# Substitutions in a minibinder against a DUF1798 family protein

The target was a DUF1798 family protein from Listeriaceae.

Target sequence: MSEIQDVTLVMLRHNEAIWELYLANQAEQQTFDFYKDMKPFVDGVKETCDLWLSLVIPWVRTARPTYLGESQLQQVADNIQMIAVSAFNGKSFYKHFNDHYQSVDYTLKRVMEKAP

Starting binder sequence: NIAEVEEALEGNRAFLRAFREAVEERVRGASSPGAAQAARDYWRVYSQIFVRLIGRAEEELRELRAQ

Computed backbone of the complex, before any changes:
Amino acid sequence: MSEIQDVTLVMLRHNEAIWELYLANQAEQQTFDFYKDMKPFVDGVKETCDLWLSLVIPWVRTARPTYLGESQLQQVADNIQMIAVSAFNGKSFYKHFNDHYQSVDYTLKRVMEKAP
Amino acid sequence: NIAEVEEALEGNRAFLRAFREAVEERVRGASSPGAAQAARDYWRVYSQIFVRLIGRAEEELRELRAQ
């Protein structure tokens, strides 16, 4: 498995953890601490995003895989970080959250398919 | 629908206010200038996520009202 595929799997795991956190808080809002709970969770997502972009942006520029563009990949990183924060608030708008979750999941799976 | 987007917008704004208050409390309780600066840096980085969430909700609301 390539380095791109390895990090993309970690991105996919983050997206699933984000979804599970959101559903748990939607069902019953959990008390959380911004520094003890949210910060390490979102920091982990951000670190993975930074590494992922450092790998996938050069790859897309060079290999130019079909249906994958630089702006789309940047949007994935922006969206997953956004929902990582939103997941702590169970009153987050479900359609908006689900749309971002699904968009991130879809694009990450396309990267898994096309990565060298 | 408009009502769902309005609720989400109010929720995001309330969440941002709670986050700012948590940061301010952390700065007040900081044991050193470095600890205070770390709290302000955390605010600087992650408040932008809330600003983008609010902005997207505002734009969506504007579009729905224009239909």

Structures and outcomes alike were computed rather than measured, with each effect judged by comparing predicted interfaces.

## Round 1: positions 15 and 23

Changing the binder's phenylalanine 15 to isoleucine and valine 23 to tyrosine left predicted binding about the same. Phe15 had rested against the target's Phe32, Phe34, Phe88 and Asn89, whereas the smaller isoleucine kept only Phe34 and Asn89. Position 23 merely grazed target Tyr35 either way. New polar links, from binder Glu7 to target Lys91 and binder Asn12 to target Asn89, may have offset the lost packing. The starting design remained the current lead.

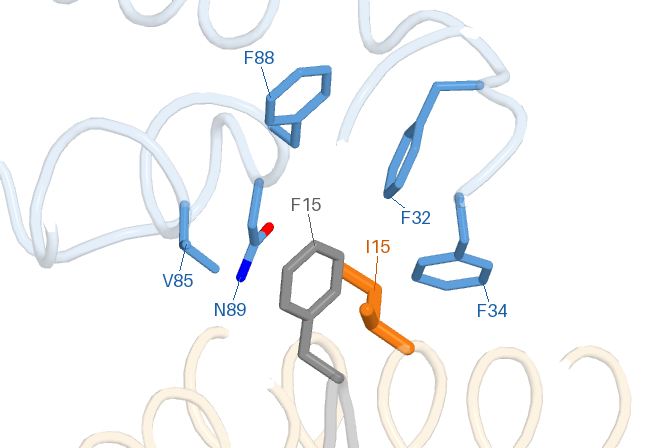
Phenylalanine 15 (gray) to isoleucine (orange), with target Phe32, Phe34, Val85, Phe88 and Asn89 in blue. These views use one predicted model apiece and draw its polar contacts as dashes; only those that persist from model to model count as bonds in the text.

## Round 2: position 50

The substitution of phenylalanine 50 to leucine made a far better predicted binder, which became the current lead. Both side chains, on the binder's second helix, lay against target Val85. The gains came nearby, where binder Tyr42 reached target Met38 and binder Tyr46 hydrogen-bonded to the backbone of target Val42. The smaller leucine probably let this helix settle more snugly while still covering the hydrophobic valine.

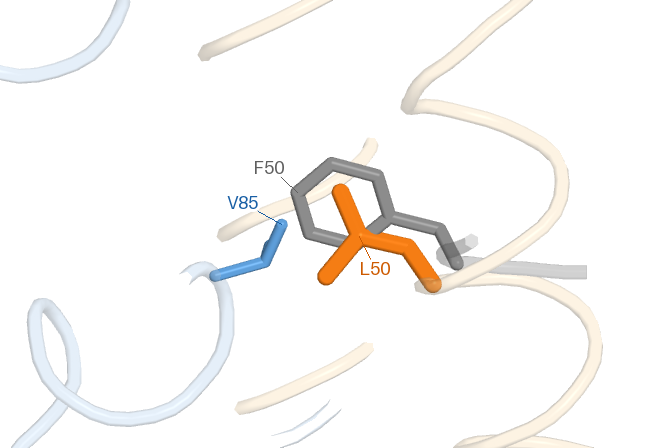
Phenylalanine 50 to leucine, beside target Val85.

## Round 3: positions 8 and 19

Alanine 8 to tyrosine, together with phenylalanine 19 to tyrosine, gave a far poorer predicted binder. On the first helix, Ala8 had touched target Phe93, and Phe19 had met target Phe34 and Met38. The variant could not be placed reliably on the target, so its contacts were unknown. Crowding at position 8 or a buried hydroxyl at 19 could have been responsible, and neither substitution was kept.

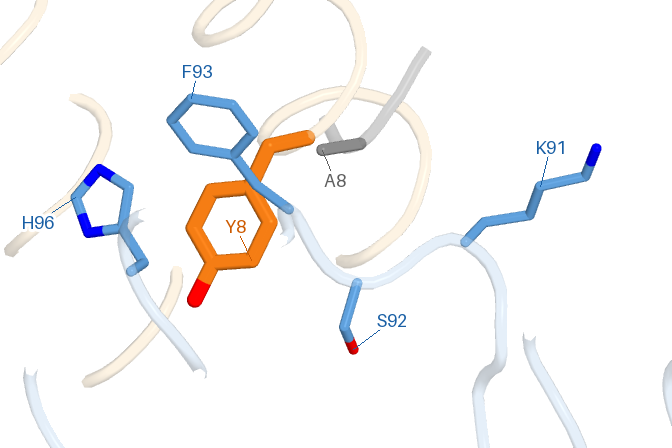
Alanine 8 to tyrosine, with target Lys91, Ser92, Phe93 and His96.

## Round 4: positions 18 and 22

Predicted binding fell sharply with alanine 18 to leucine and alanine 22 to valine. Both larger residues still contacted target Phe34, and Val22 added Tyr35, but the contacts that binder Tyr42 and Tyr46 had gained in round 2 disappeared. Extra bulk on the first helix may have propped the second away from the target. The alanines stayed.

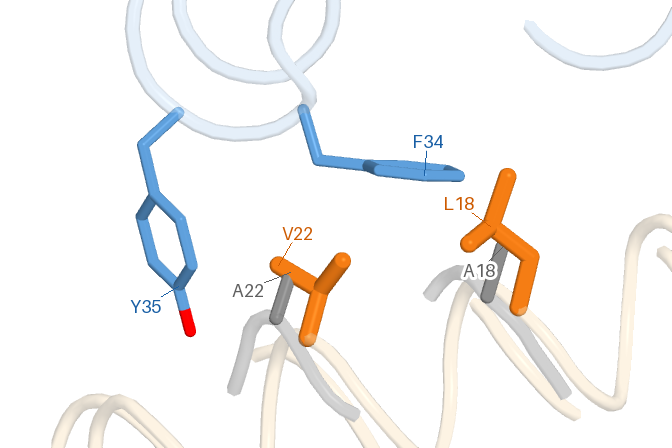
Alanine 18 to leucine and alanine 22 to valine, near target Phe34 and Tyr35.

## Round 5: position 26

With arginine 26 to glutamine, the design was a poorer predicted binder. Either residue leaned on target Tyr35, and binder Glu60 even picked up target Phe93, so the contacts did not explain the decline. Arginine, which was retained, may suit the tyrosine ring because its long, positively charged side chain can lie across an aromatic face.

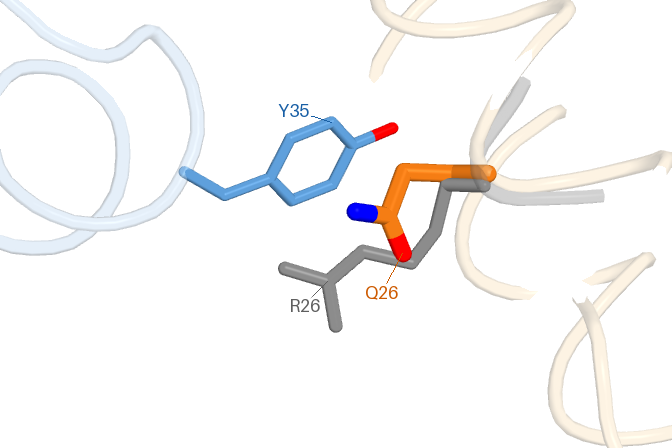
Arginine 26 to glutamine, next to target Tyr35.

## Round 6: positions 45 and 57

Valine 45 to tyrosine and alanine 57 to leucine produced a better predicted binder, and both were carried forward. Tyr45 kept the valine's contact with target Lys46 and extended a hydrogen bond to Gln81. Ala57 had lacked a consistent partner, but leucine reached the rings of target Phe93 and His96. Binder Glu60 also hydrogen-bonded to that histidine, while binder Ile49, Arg52 and Arg56 gave up some packing. Both longer side chains seemed to bridge gaps, though this round could not apportion the credit.

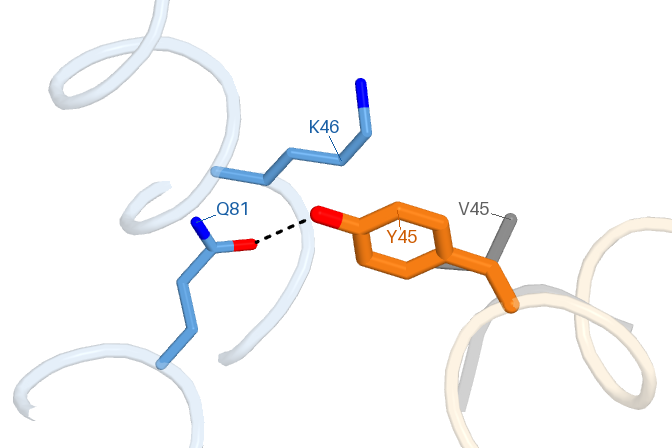
Valine 45 to tyrosine, with target Lys46 and Gln81.

## Round 7: positions 39 and 42

Pairing alanine 39 to leucine with tyrosine 42 to leucine yielded a much poorer predicted binder, which was set aside. Leu39 made fuller contact with target Tyr35 than the alanine had. Leu42, however, lost the tyrosine's packing against target Met38 and its hydrogen bonds to the backbone of Phe34 and Lys39. Binder Phe19 also left Met38, and binder Tyr46 lost its backbone hydrogen bonds. This patch may need a ring at 42, although crowding by Leu39 could not be excluded.

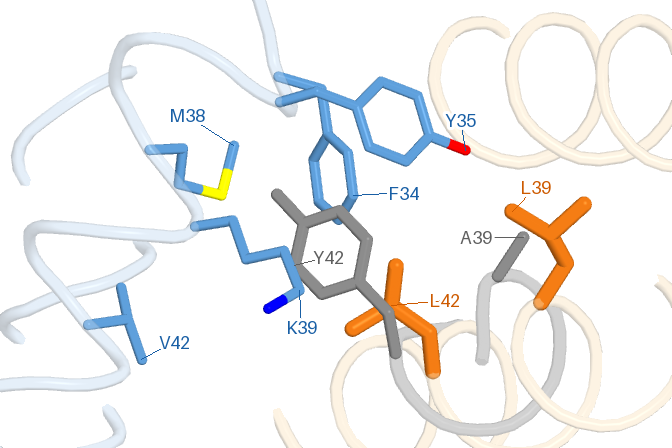
Tyrosine 42 to leucine and alanine 39 to leucine, among target Phe34, Tyr35, Met38, Lys39 and Val42.

## Round 8: position 60

Reversing a charge, glutamate 60 to lysine, made no appreciable difference to predicted binding. The hydrogen bond to target His96 went, and the lysine found no lasting partner. Meanwhile, binder Tyr45 gained packing against target Gln81, as did binder Leu53 against target His96. The glutamate's bond appeared dispensable or easily compensated, and the current lead stood.

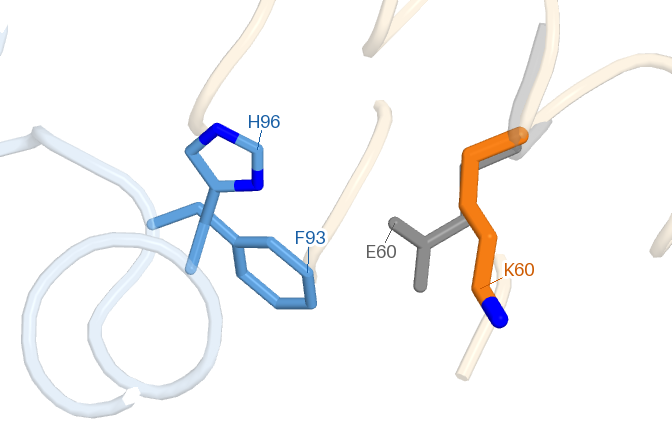
Glutamate 60 to lysine, near target Phe93 and His96.

## Round 9: positions 26 and 56

The variant carrying arginine 26 to glutamate and arginine 56 to histidine was a far poorer predicted binder. Glu26 still touched target Tyr35, but His56 kept neither the arginine's contact with target Met82 nor its hydrogen bond to His100. Binder Tyr42 came away from target Phe34 and gained a bond to Asp43. Given round 5, losing the positive charge at 26 plausibly contributed, though the two effects were not separated. Both arginines were retained.

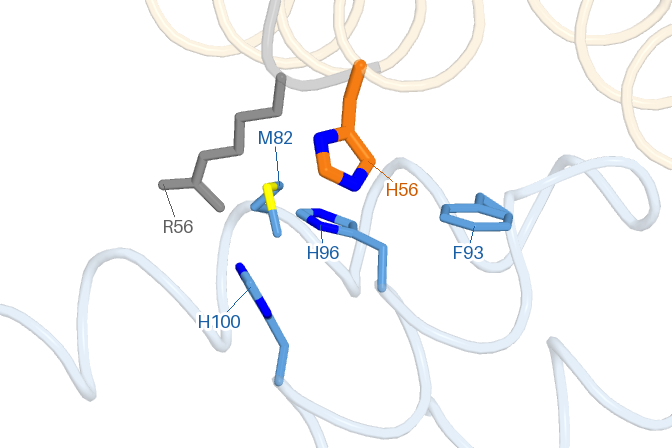
Arginine 56 to histidine, with target Met82, Phe93, His96 and His100.

## Round 10: position 45

Taking tyrosine 45 to leucine made the design a poorer predicted binder. Leucine still lay along target Lys46 but could not hydrogen-bond to Gln81. Binder Tyr46 also lost its bond to the backbone of target Asp43, and binder Leu53 and Arg56 slipped off target Met82. This single substitution suggested that the tyrosine's reach and hydroxyl mattered in their own right, and Tyr45 stayed.

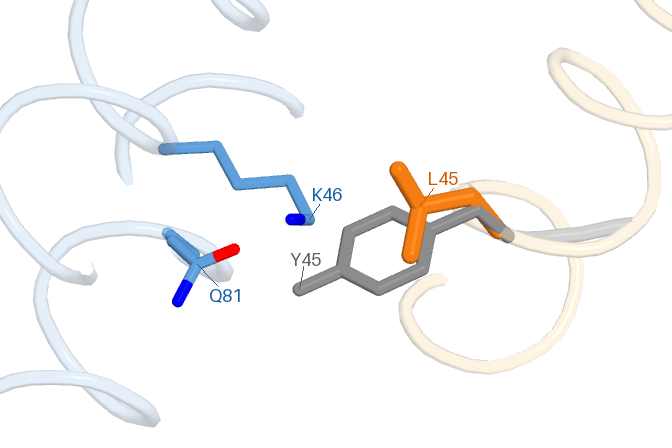
Tyrosine 45 to leucine, beside target Lys46 and Gln81.

## Round 11: position 56

Arginine 56 to leucine gave neither a better nor a poorer predicted binder and was not adopted. Where arginine had engaged target Met82 and His100, leucine only brushed these and His96. Binder Arg52 took up Met82, binder Ile49 regained target Val85, and binder Glu60 formed a salt bridge with target Lys95. Neighbors could apparently cover for Arg56, pointing tentatively to position 26 as the larger problem in round 9.

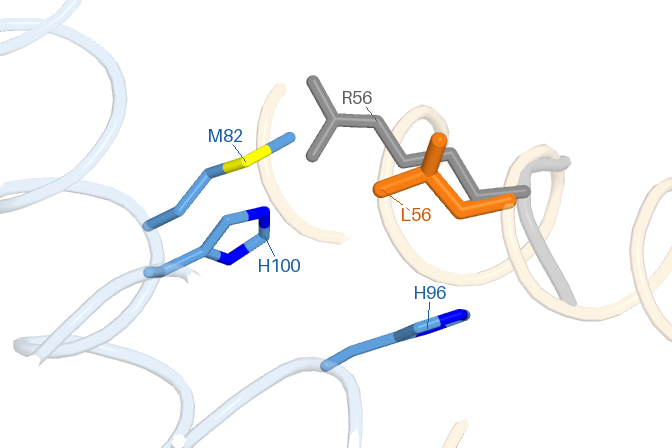
Arginine 56 to leucine, with target Met82, His96 and His100.

## Round 12: positions 26 and 50

Combining arginine 26 to leucine with leucine 50 to phenylalanine resulted in a far poorer predicted binder, and the current lead was unchanged. The old residues had contacted target Tyr35 and Val85, respectively, but the new complex was too uncertain for its contacts to be read. The result agreed with rounds 2 and 5, which had favored Leu50 and Arg26 individually.

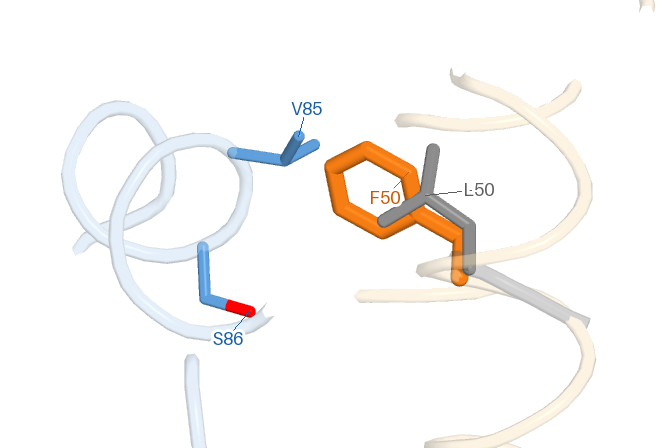
Leucine 50 to phenylalanine, with the variant laid onto the earlier design's pose beside target Val85 and Ser86.

## Round 13: positions 42 and 56

After tyrosine 42 to phenylalanine and arginine 56 to lysine, predicted binding was essentially level, and neither was kept. Phe42 lost the backbone hydrogen bonds but preserved the packing against target Phe34, Tyr35, Met38 and Lys39. Lys56 only skimmed target Met82, His96 and His100. Set beside round 7, this suggested that the ring at 42 mattered more than its hydroxyl.

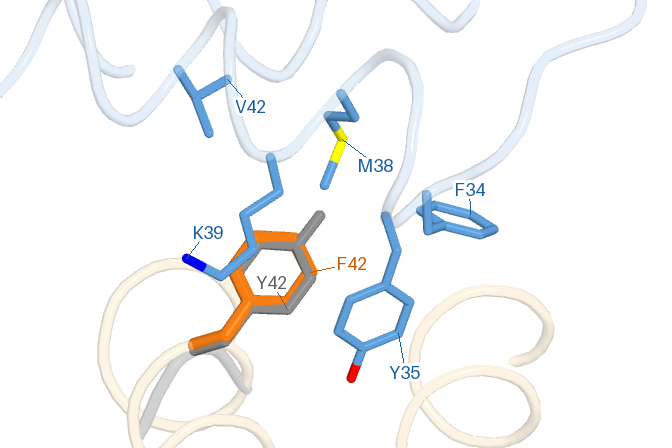
Tyrosine 42 to phenylalanine, among target Phe34, Tyr35, Met38, Lys39 and Val42.

## Round 14: positions 5 and 60

Valine 5 to isoleucine with glutamate 60 to threonine made a comparable predicted binder, leaving the current lead in place. Ile5 sat against target Phe93 as valine had, joined now by binder Glu4. Threonine dropped the hydrogen bond to target His96, again implying that little depended on position 60.

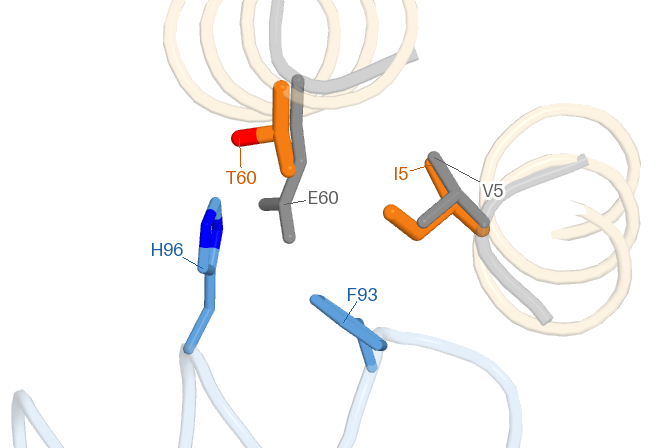
Valine 5 to isoleucine and glutamate 60 to threonine, near target Phe93 and His96.

## Round 15: positions 42 and 56

Tyrosine 42 to phenylalanine, this time with arginine 56 to tyrosine, left predicted binding much as it was. Phe42 again preserved the ring's packing without the hydrogen bonds. Tyr56 exchanged target Met82 and His100 for His96, which gained contact with binder Leu53 and lost its bond to binder Glu60. The region seemed to accept several arrangements, and neither substitution was carried forward.

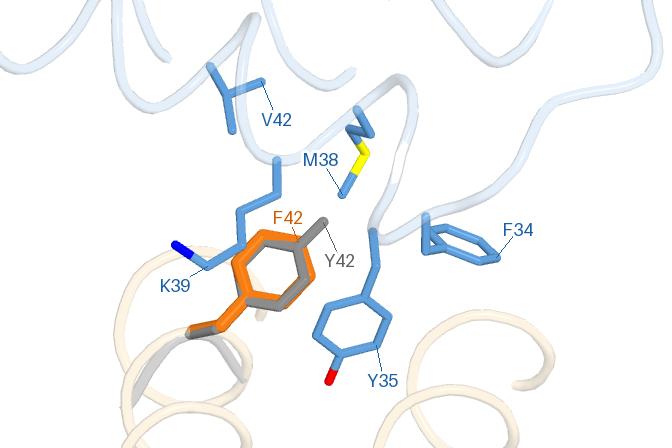
Tyrosine 42 to phenylalanine, shown with target Phe34, Tyr35, Met38, Lys39 and Val42.

## Round 16: positions 49 and 53

Isoleucine 49 to phenylalanine and leucine 53 to glutamate gave a better predicted binder, which became the current lead. Phe49 covered target Gln81 and Met82, as isoleucine had. Position 53 switched from target Met82 to His96, which the glutamate both touched and hydrogen-bonded. Binder Arg52 gained Met82 and a salt bridge to target Asp78, while binder Arg56 left Met82 and His100. An aromatic ring suits methionine and a carboxylate suits histidine, so either substitution, or both, could have helped.

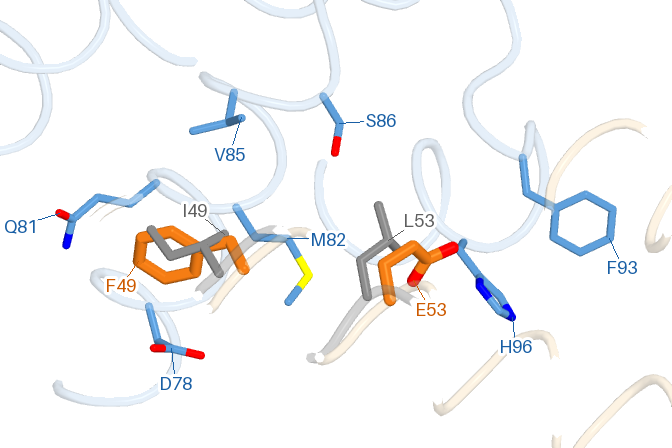
Isoleucine 49 to phenylalanine and leucine 53 to glutamate, with target residues including Asp78, Gln81, Met82 and His96.

## The resulting design and what the target favored

The round 16 design was the best overall and a far better predicted binder than the start. It carried Leu50 from round 2, Tyr45 and Leu57 from round 6, and the new Phe49 and Glu53.

Final binder sequence: NIAEVEEALEGNRAFLRAFREAVEERVRGASSPGAAQAARDYWRYYSQFLVREIGRLEEELRELRAQ

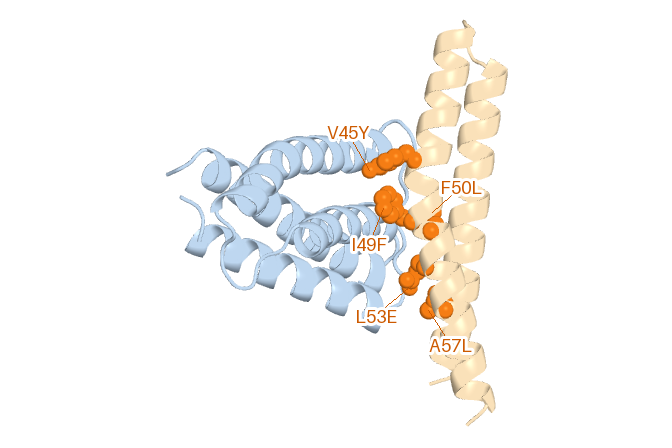
The final complex, with the target in pale blue, the binder in pale orange and side chains that differ from the start as orange spheres.

The predictions favored aromatic packing around target Phe34 and Met38, supplied by binder Phe15, Phe19 and either tyrosine or phenylalanine at 42, with arginine at 26 against target Tyr35. On the second helix, the clearest preferences were leucine over phenylalanine at 50, facing target Val85, and tyrosine at 45, reaching target Gln81. Phe49 against target Met82, and Glu53 and Leu57 around target His96, were favored too, though each was tested only as part of a pair. Binder positions 56 and 60 tolerated varied side chains.

The predictions disfavored replacing Arg26, enlarging Ala18 and Ala22 together, placing tyrosines at both 8 and 19, and placing leucines at both 39 and 42. Overall, they favored longer side chains where a gap remained to be bridged, and small ones where the first helix already lay against the target's aromatic rings.